Variants of a nanobody against bleomycin resistance protein

We start with a nanobody that sits against loops of bleomycin resistance protein, using its three CDR loops and part of its framework. Every structure and outcome here comes from computation, and none from measurement.

The target: MSGWPRTDSRATTAKRYMFKAAIPVLHVSNSAAAEEFYCNRLGFRQEFAYRPFGGPDPCYMGLARDEAELHVSSFSGDGVAGGVVFLLVDDVDELHEELRRKGVPIDTGPIDQDWGNREMYVKDADGNSIRFFCPIGG

The starting nanobody: EVQLLESGGGEVQPGGSLRLSCAASGFTFSDYYTHWYRQAPGKQREWVSTIDTLGATYYAESVKGRFTISRDNAKNTLYLQMSSLRAEDTAVYYCARSDKYSDEIIVWGQGTLVTVKP

In silico complex, binder last:
Amino acid sequence: MSGWPRTDSRATTAKRYMFKAAIPVLHVSNSAAAEEFYCNRLGFRQEFAYRPFGGPDPCYMGLARDEAELHVSSFSGDGVAGGVVFLLVDDVDELHEELRRKGVPIDTGPIDQDWGNREMYVKDADGNSIRFFCPIGG
Amino acid sequence: EVQLLESGGGEVQPGGSLRLSCAASGFTFSDYYTHWYRQAPGKQREWVSTIDTLGATYYAESVKGRFTISRDNAKNTLYLQMSSLRAEDTAVYYCARSDKYSDEIIVWGQGTLVTVKP
């Protein structure tokens, strides 16, 4: 009988969170150009694409790489031109080598910032800034 | 009853221009996305252009720079200004409306024929 876990009414109670995630939505002017940049160059996987009218645009796309999720939209009123997203990554320098091999122009960095991050920024064709960072020493 | 009635089709020489109109009735015109589609003989109906409720416009690549969609909400009328017409633009042109709460096209006009002479 002792092989069973004891019943404990105080056993782990799962915390309930009202907010689960935030997903940035960036405005893009051309979904094919966005696919080239985010999927082919930055290595995002397209999770879905919504093109309701039978043309390439307007389009709303869900993108994911590893645990990061990002949406882009060519619909009017979705997102703003020149949006900014920070993406936490394991290693900015390793990513820099990957992006350099894929021909991605680096807008800024890699650089150590005074606030304790190593950072690197790239821009898409619509001026959206994708800012990769990792803690210095971590 | 929701109705869409196209007009303005006809024969035109290559490089010419036409303006198509679509008179709408039976619904609050400004609340809906409205579209132009076309169907050439022996082909599937294809999307040409859309104008949304905020006035943003979208075009098929084959017509970009040559066609202009517009609407006049006071007259309940959708327009397609076509210029630099080519033989491959020959088709029946349809006005269409999306459902208010979905992207599904559920209302079509009867079409107007545009013929671009060879």

Residues are numbered sequentially along each chain, not by an antibody scheme. The binder's Tyr33, His35, Trp47 and Thr50 gather around target Phe53, while its Tyr37 hydrogen bonds to that residue's backbone. Trp47 also lies along target Gly54 to Pro56. In CDR2, Asp52 and Tyr58 hydrogen bond to target Ser76, and Tyr58 rests on target Asp57 and Pro58. Each step alters the best design so far, which we call the parent.

We begin in CDR3 with Asp103Val, and predicted recognition of the target is intact. The aspartate touches target Pro52, and valine adds target Tyr50 and Phe53. However, binder Tyr37 loses its hydrogen bond, which may cancel the extra nonpolar contact. We keep the parent.

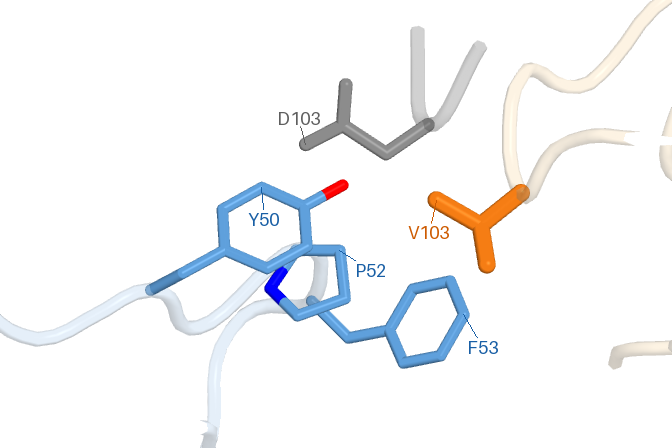
Asp103Val, with the old side chain gray, the new one orange, and target Tyr50, Pro52 and Phe53 blue. In every panel, a dashed line is a polar contact in that particular model; the text follows the consensus of the predictions, so the two can differ.

With Asp52Tyr in CDR2, the complex is predicted to be far weaker than the parent's. The aspartate hydrogen bonds to target Ser76, whereas the variant cannot be placed reliably on the target. Perhaps the ring is too bulky here.

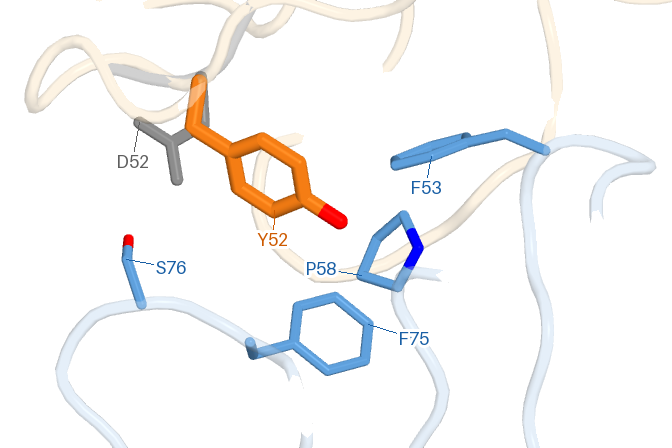
Asp52Tyr laid onto the parent's pose, near target Phe53, Pro58, Phe75 and Ser76.

The variant combining Thr34Met and Asp103Thr is expected to bind more tightly than the parent. Position 34, in CDR1, has no lasting target contact before or after, while position 103 trades target Pro52 for the ring of target Tyr50. Threonine's methyl group may suit that ring, but we cannot divide the credit. Both replacements are carried forward.

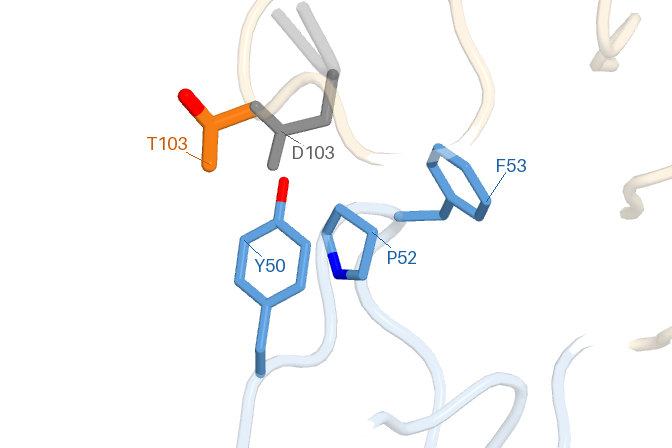
Asp103Thr beside target Tyr50, Pro52 and Phe53.

Tyr58Lys in the binder is expected to lower affinity sharply. In this parent, the tyrosine lies against target Asp57 and Pro58 and hydrogen bonds to the backbone of target Ser74. With lysine, no dependable arrangement emerges. A flexible, charged chain probably cannot replace a flat ring against proline, even with an aspartate nearby.

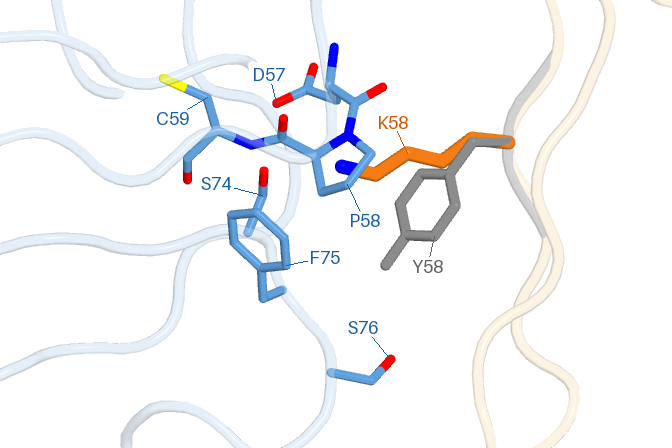
Tyr58Lys laid onto the parent's pose, near target Asp57, Pro58, Ser74 and Ser76.

In the Thr103Val variant, predicted recognition is far poorer. Threonine leans on target Tyr50, and valine leaves the binder's placement uncertain. Their shapes are similar, which might implicate the hydroxyl, yet valine is tolerated in the starting design. The parent is now different, and the contacts do not explain so large a drop.

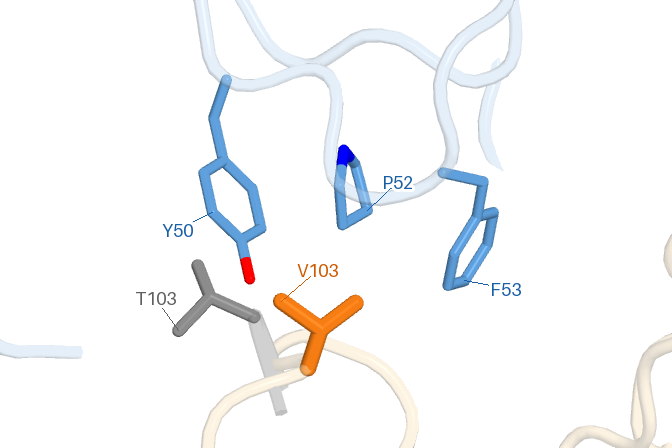
Thr103Val beside target Tyr50, Pro52 and Phe53.

With Ile105Asp in CDR3, the modelled complex holds together more tightly than the parent's. Neither side chain touches the target consistently, so the contacts offer no explanation, though an effect on the loop's shape is possible. This variant becomes the parent.

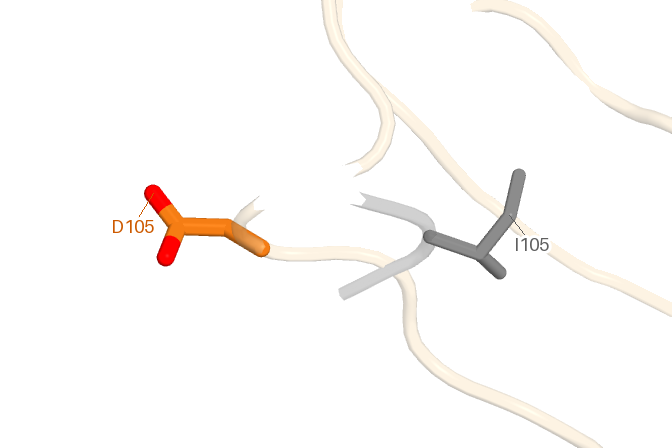
Ile105Asp, with the old binder laid onto the new pose and no target residue close enough to draw.

The Lys100Ser variant is predicted to bind far less tightly. This CDR3 lysine lies against target Phe75, hydrogen bonds to the backbone of target Ser76 and forms a salt bridge with target Asp78. Serine only grazes target Phe53 and Phe75, apparently lacking both the reach and the charge for the job.

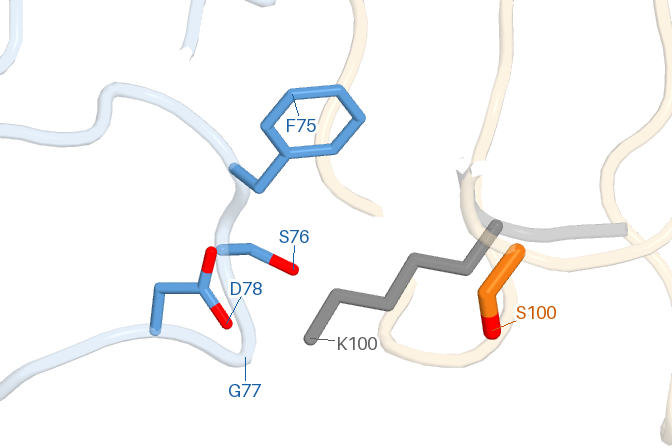
Lys100Ser beside target Phe75, Ser76 and Asp78.

Tyr58Asp with Tyr101Ser is expected to lower affinity greatly. The binder adopts a different pose, in which position 58 leaves target Asp57, Pro58, Ser74 and Ser76 for Phe53. In CDR3, Tyr101 touches target Phe75, hydrogen bonds to target Asp78 and bonds through its backbone to target Tyr50, and serine keeps none of this. This step alone cannot apportion the blame.

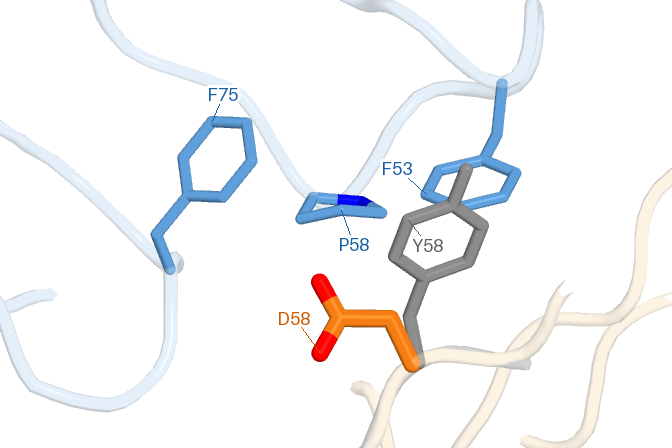
Tyr58Asp, with the old binder laid onto the new pose, near target Phe53, Pro58 and Phe75.

In the Tyr101Met variant, computed recognition is far poorer. The backbone hydrogen bond to target Tyr50 survives, and binder Thr103 picks up target Pro52, but the contacts of position 101 with target Phe75 and Asp78 disappear. Methionine has neither ring nor hydroxyl, which may account for the loss in this setting.

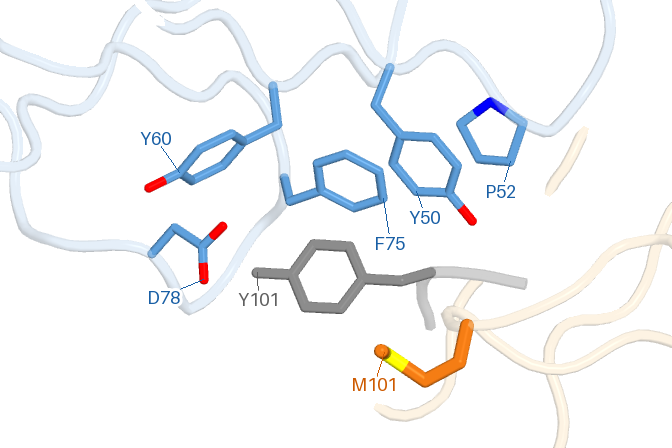
Tyr101Met among target Tyr50, Pro52, Phe75 and Asp78.

With Leu54Asp and Ile106Leu together, the complex is predicted to be weaker. In CDR2, Asp54 keeps leucine's contact with target Ser76 and adds a hydrogen bond to it, but binder Tyr58 loses its own bond to that serine's backbone. Position 106 has no persistent contact either way. The exchange may be a poor one, although neither replacement is tested alone.

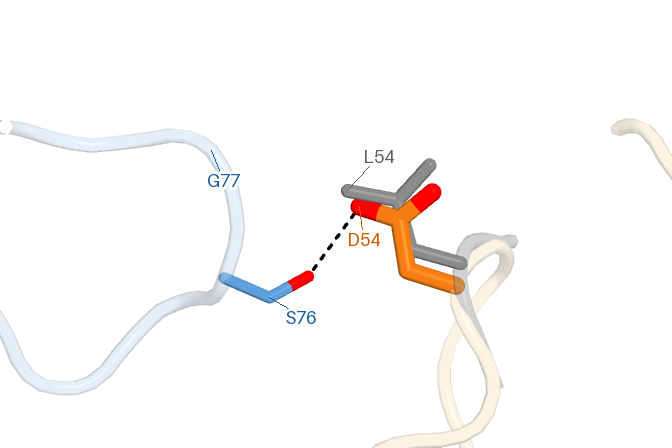
Leu54Asp beside target Ser76 and Gly77.

The Tyr33Asn variant is expected to bind less tightly than the parent. This CDR1 tyrosine spans target Phe53 and Phe75, while asparagine hardly reaches Phe53. Binder Tyr58 also loses its bond to target Ser76, and binder Lys100 slips off Phe75, suggesting that the ring supports neighboring contacts too.

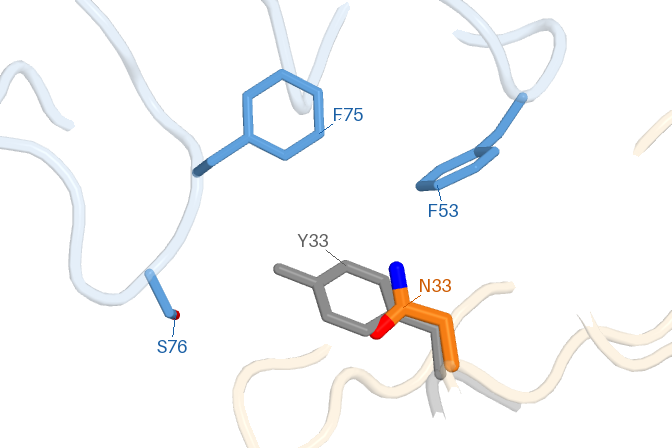
Tyr33Asn beside target Phe53, Phe75 and Ser76.

Tyr58Trp with Tyr101Ser is expected to leave affinity about the same, so the parent stays. Tryptophan still covers target Asp57 and Pro58, without tyrosine's hydrogen bonds, and Ser101 retains only the backbone bond to target Tyr50. This variant differs from the earlier Tyr58Asp pair only at position 58, which argues for an aromatic ring there. It also shows that Tyr101 is not always required, though tryptophan may be compensating for its loss.

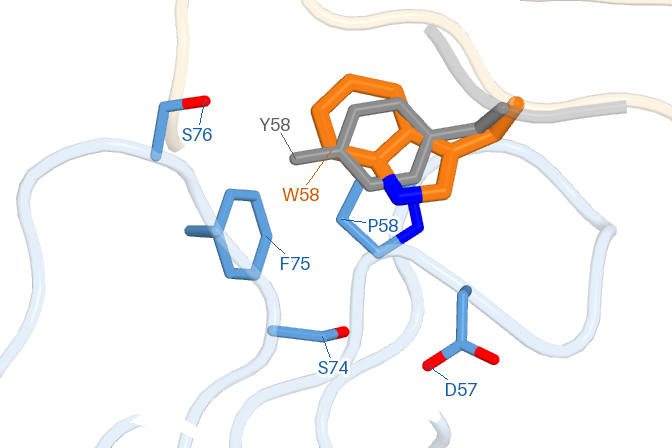
Tyr58Trp beside target Asp57, Pro58, Ser74 and Ser76.

In the Thr50Met variant, modelled recognition is poorer. This CDR2 threonine touches target Phe53, and methionine keeps that contact while extending to target Pro58. The longer chain may crowd a space that threonine already fills well.

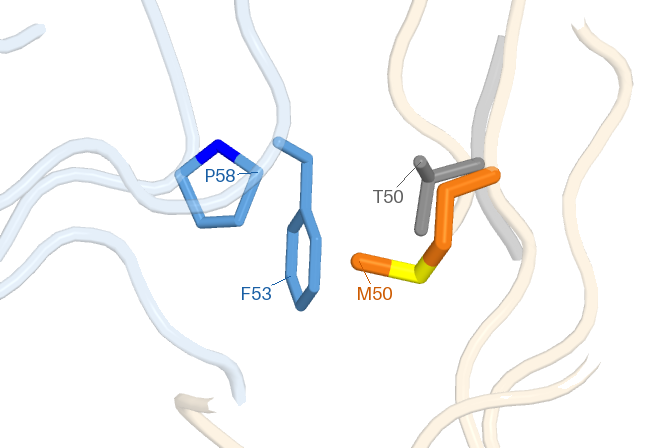
Thr50Met beside target Phe53 and Pro58.

With Asp99Arg in CDR3, the complex is predicted to be tighter. Both side chains merely brush target Phe53, so direct contacts do not explain the gain. Reversing the charge might suit a site that includes target Asp57 and Asp78, but that is conjecture. We carry Arg99 forward.

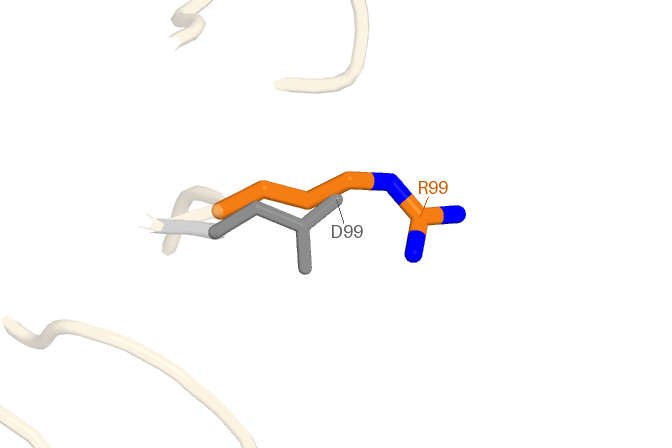
Asp99Arg, with no target residue close enough to draw.

The variant pairing Asp52Asn with Tyr58Ile is expected to bind far less tightly. In the parent, Asp52 only skims target Ser76, while Tyr58 holds target Asp57, Pro58, Ser74 and Ser76. The variant finds no trustworthy pose. Losing the ring seems the likelier cause, though the replacements are not separated.

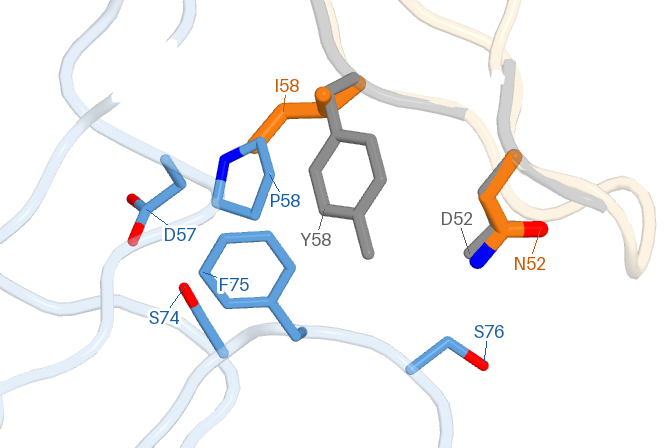
Tyr58Ile and Asp52Asn laid onto the parent's pose, near target Asp57, Pro58, Ser74 and Ser76.

Tyr101Met, now in the parent carrying Arg99, is expected to lower affinity. Methionine again keeps the backbone bond to target Tyr50 and loses the bond to target Asp78. This time it settles against target Tyr50, Tyr60 and Phe75, which may be why the penalty is smaller.

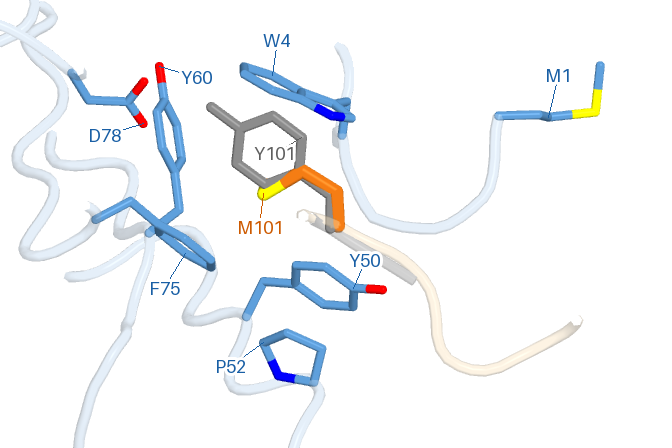
Tyr101Met among target Tyr50, Tyr60, Phe75 and Asp78.

In the Ser98Gly variant, predicted recognition is far poorer. This CDR3 serine has only marginal contact with target Phe53, and glycine has none that lasts. Binder Thr103, which rests on Phe53 in this parent, also loses its hold. Glycine's flexibility may loosen the loop that positions it.

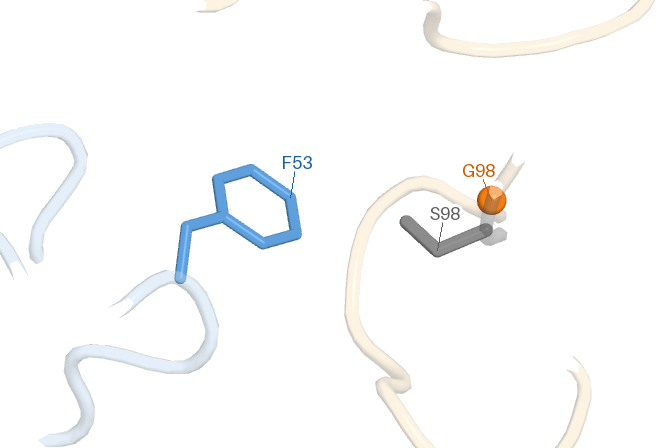
Ser98Gly beside target Phe53.

The best design overall carries Thr34Met, Asp99Arg, Asp103Thr and Ile105Asp. It is predicted to bind far better than the start, with moderate confidence in its modelled interface.

Its sequence: EVQLLESGGGEVQPGGSLRLSCAASGFTFSDYYMHWYRQAPGKQREWVSTIDTLGATYYAESVKGRFTISRDNAKNTLYLQMSSLRAEDTAVYYCARSRKYSTEDIVWGQGTLVTVKP

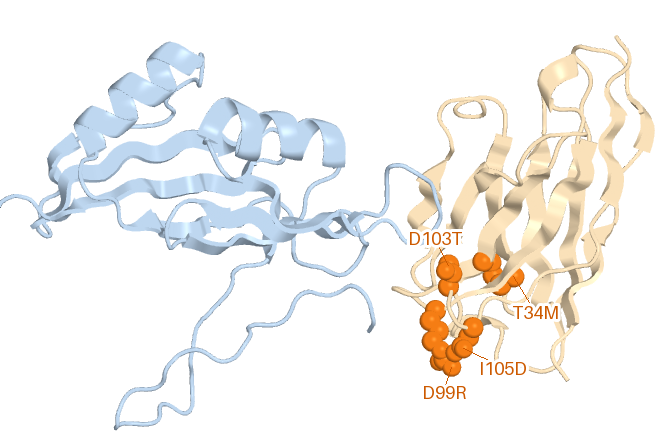
The final complex, with the target pale blue, the binder pale orange and the side chains that differ from the start as orange spheres.

So what does this target want? The predictions favor enclosing its Phe53 with the binder's Tyr33, His35, Trp47, Thr50 and Thr103, while binder Tyr37 holds the backbone. They favor an aromatic ring at binder position 58 over target Asp57 and Pro58, and a long, positive side chain at binder position 100 reaching along target Phe75 to Asp78. At binder position 101, tyrosine is preferred to methionine, though serine is tolerated alongside Trp58. Arg99 and Asp105 in CDR3 are favored despite little or no direct contact.

Within the binder, the predictions argue against removing the rings at 33 and 58, adding bulk at 50 or 52, shortening Lys100, exchanging Thr103 for valine, or putting glycine at 98.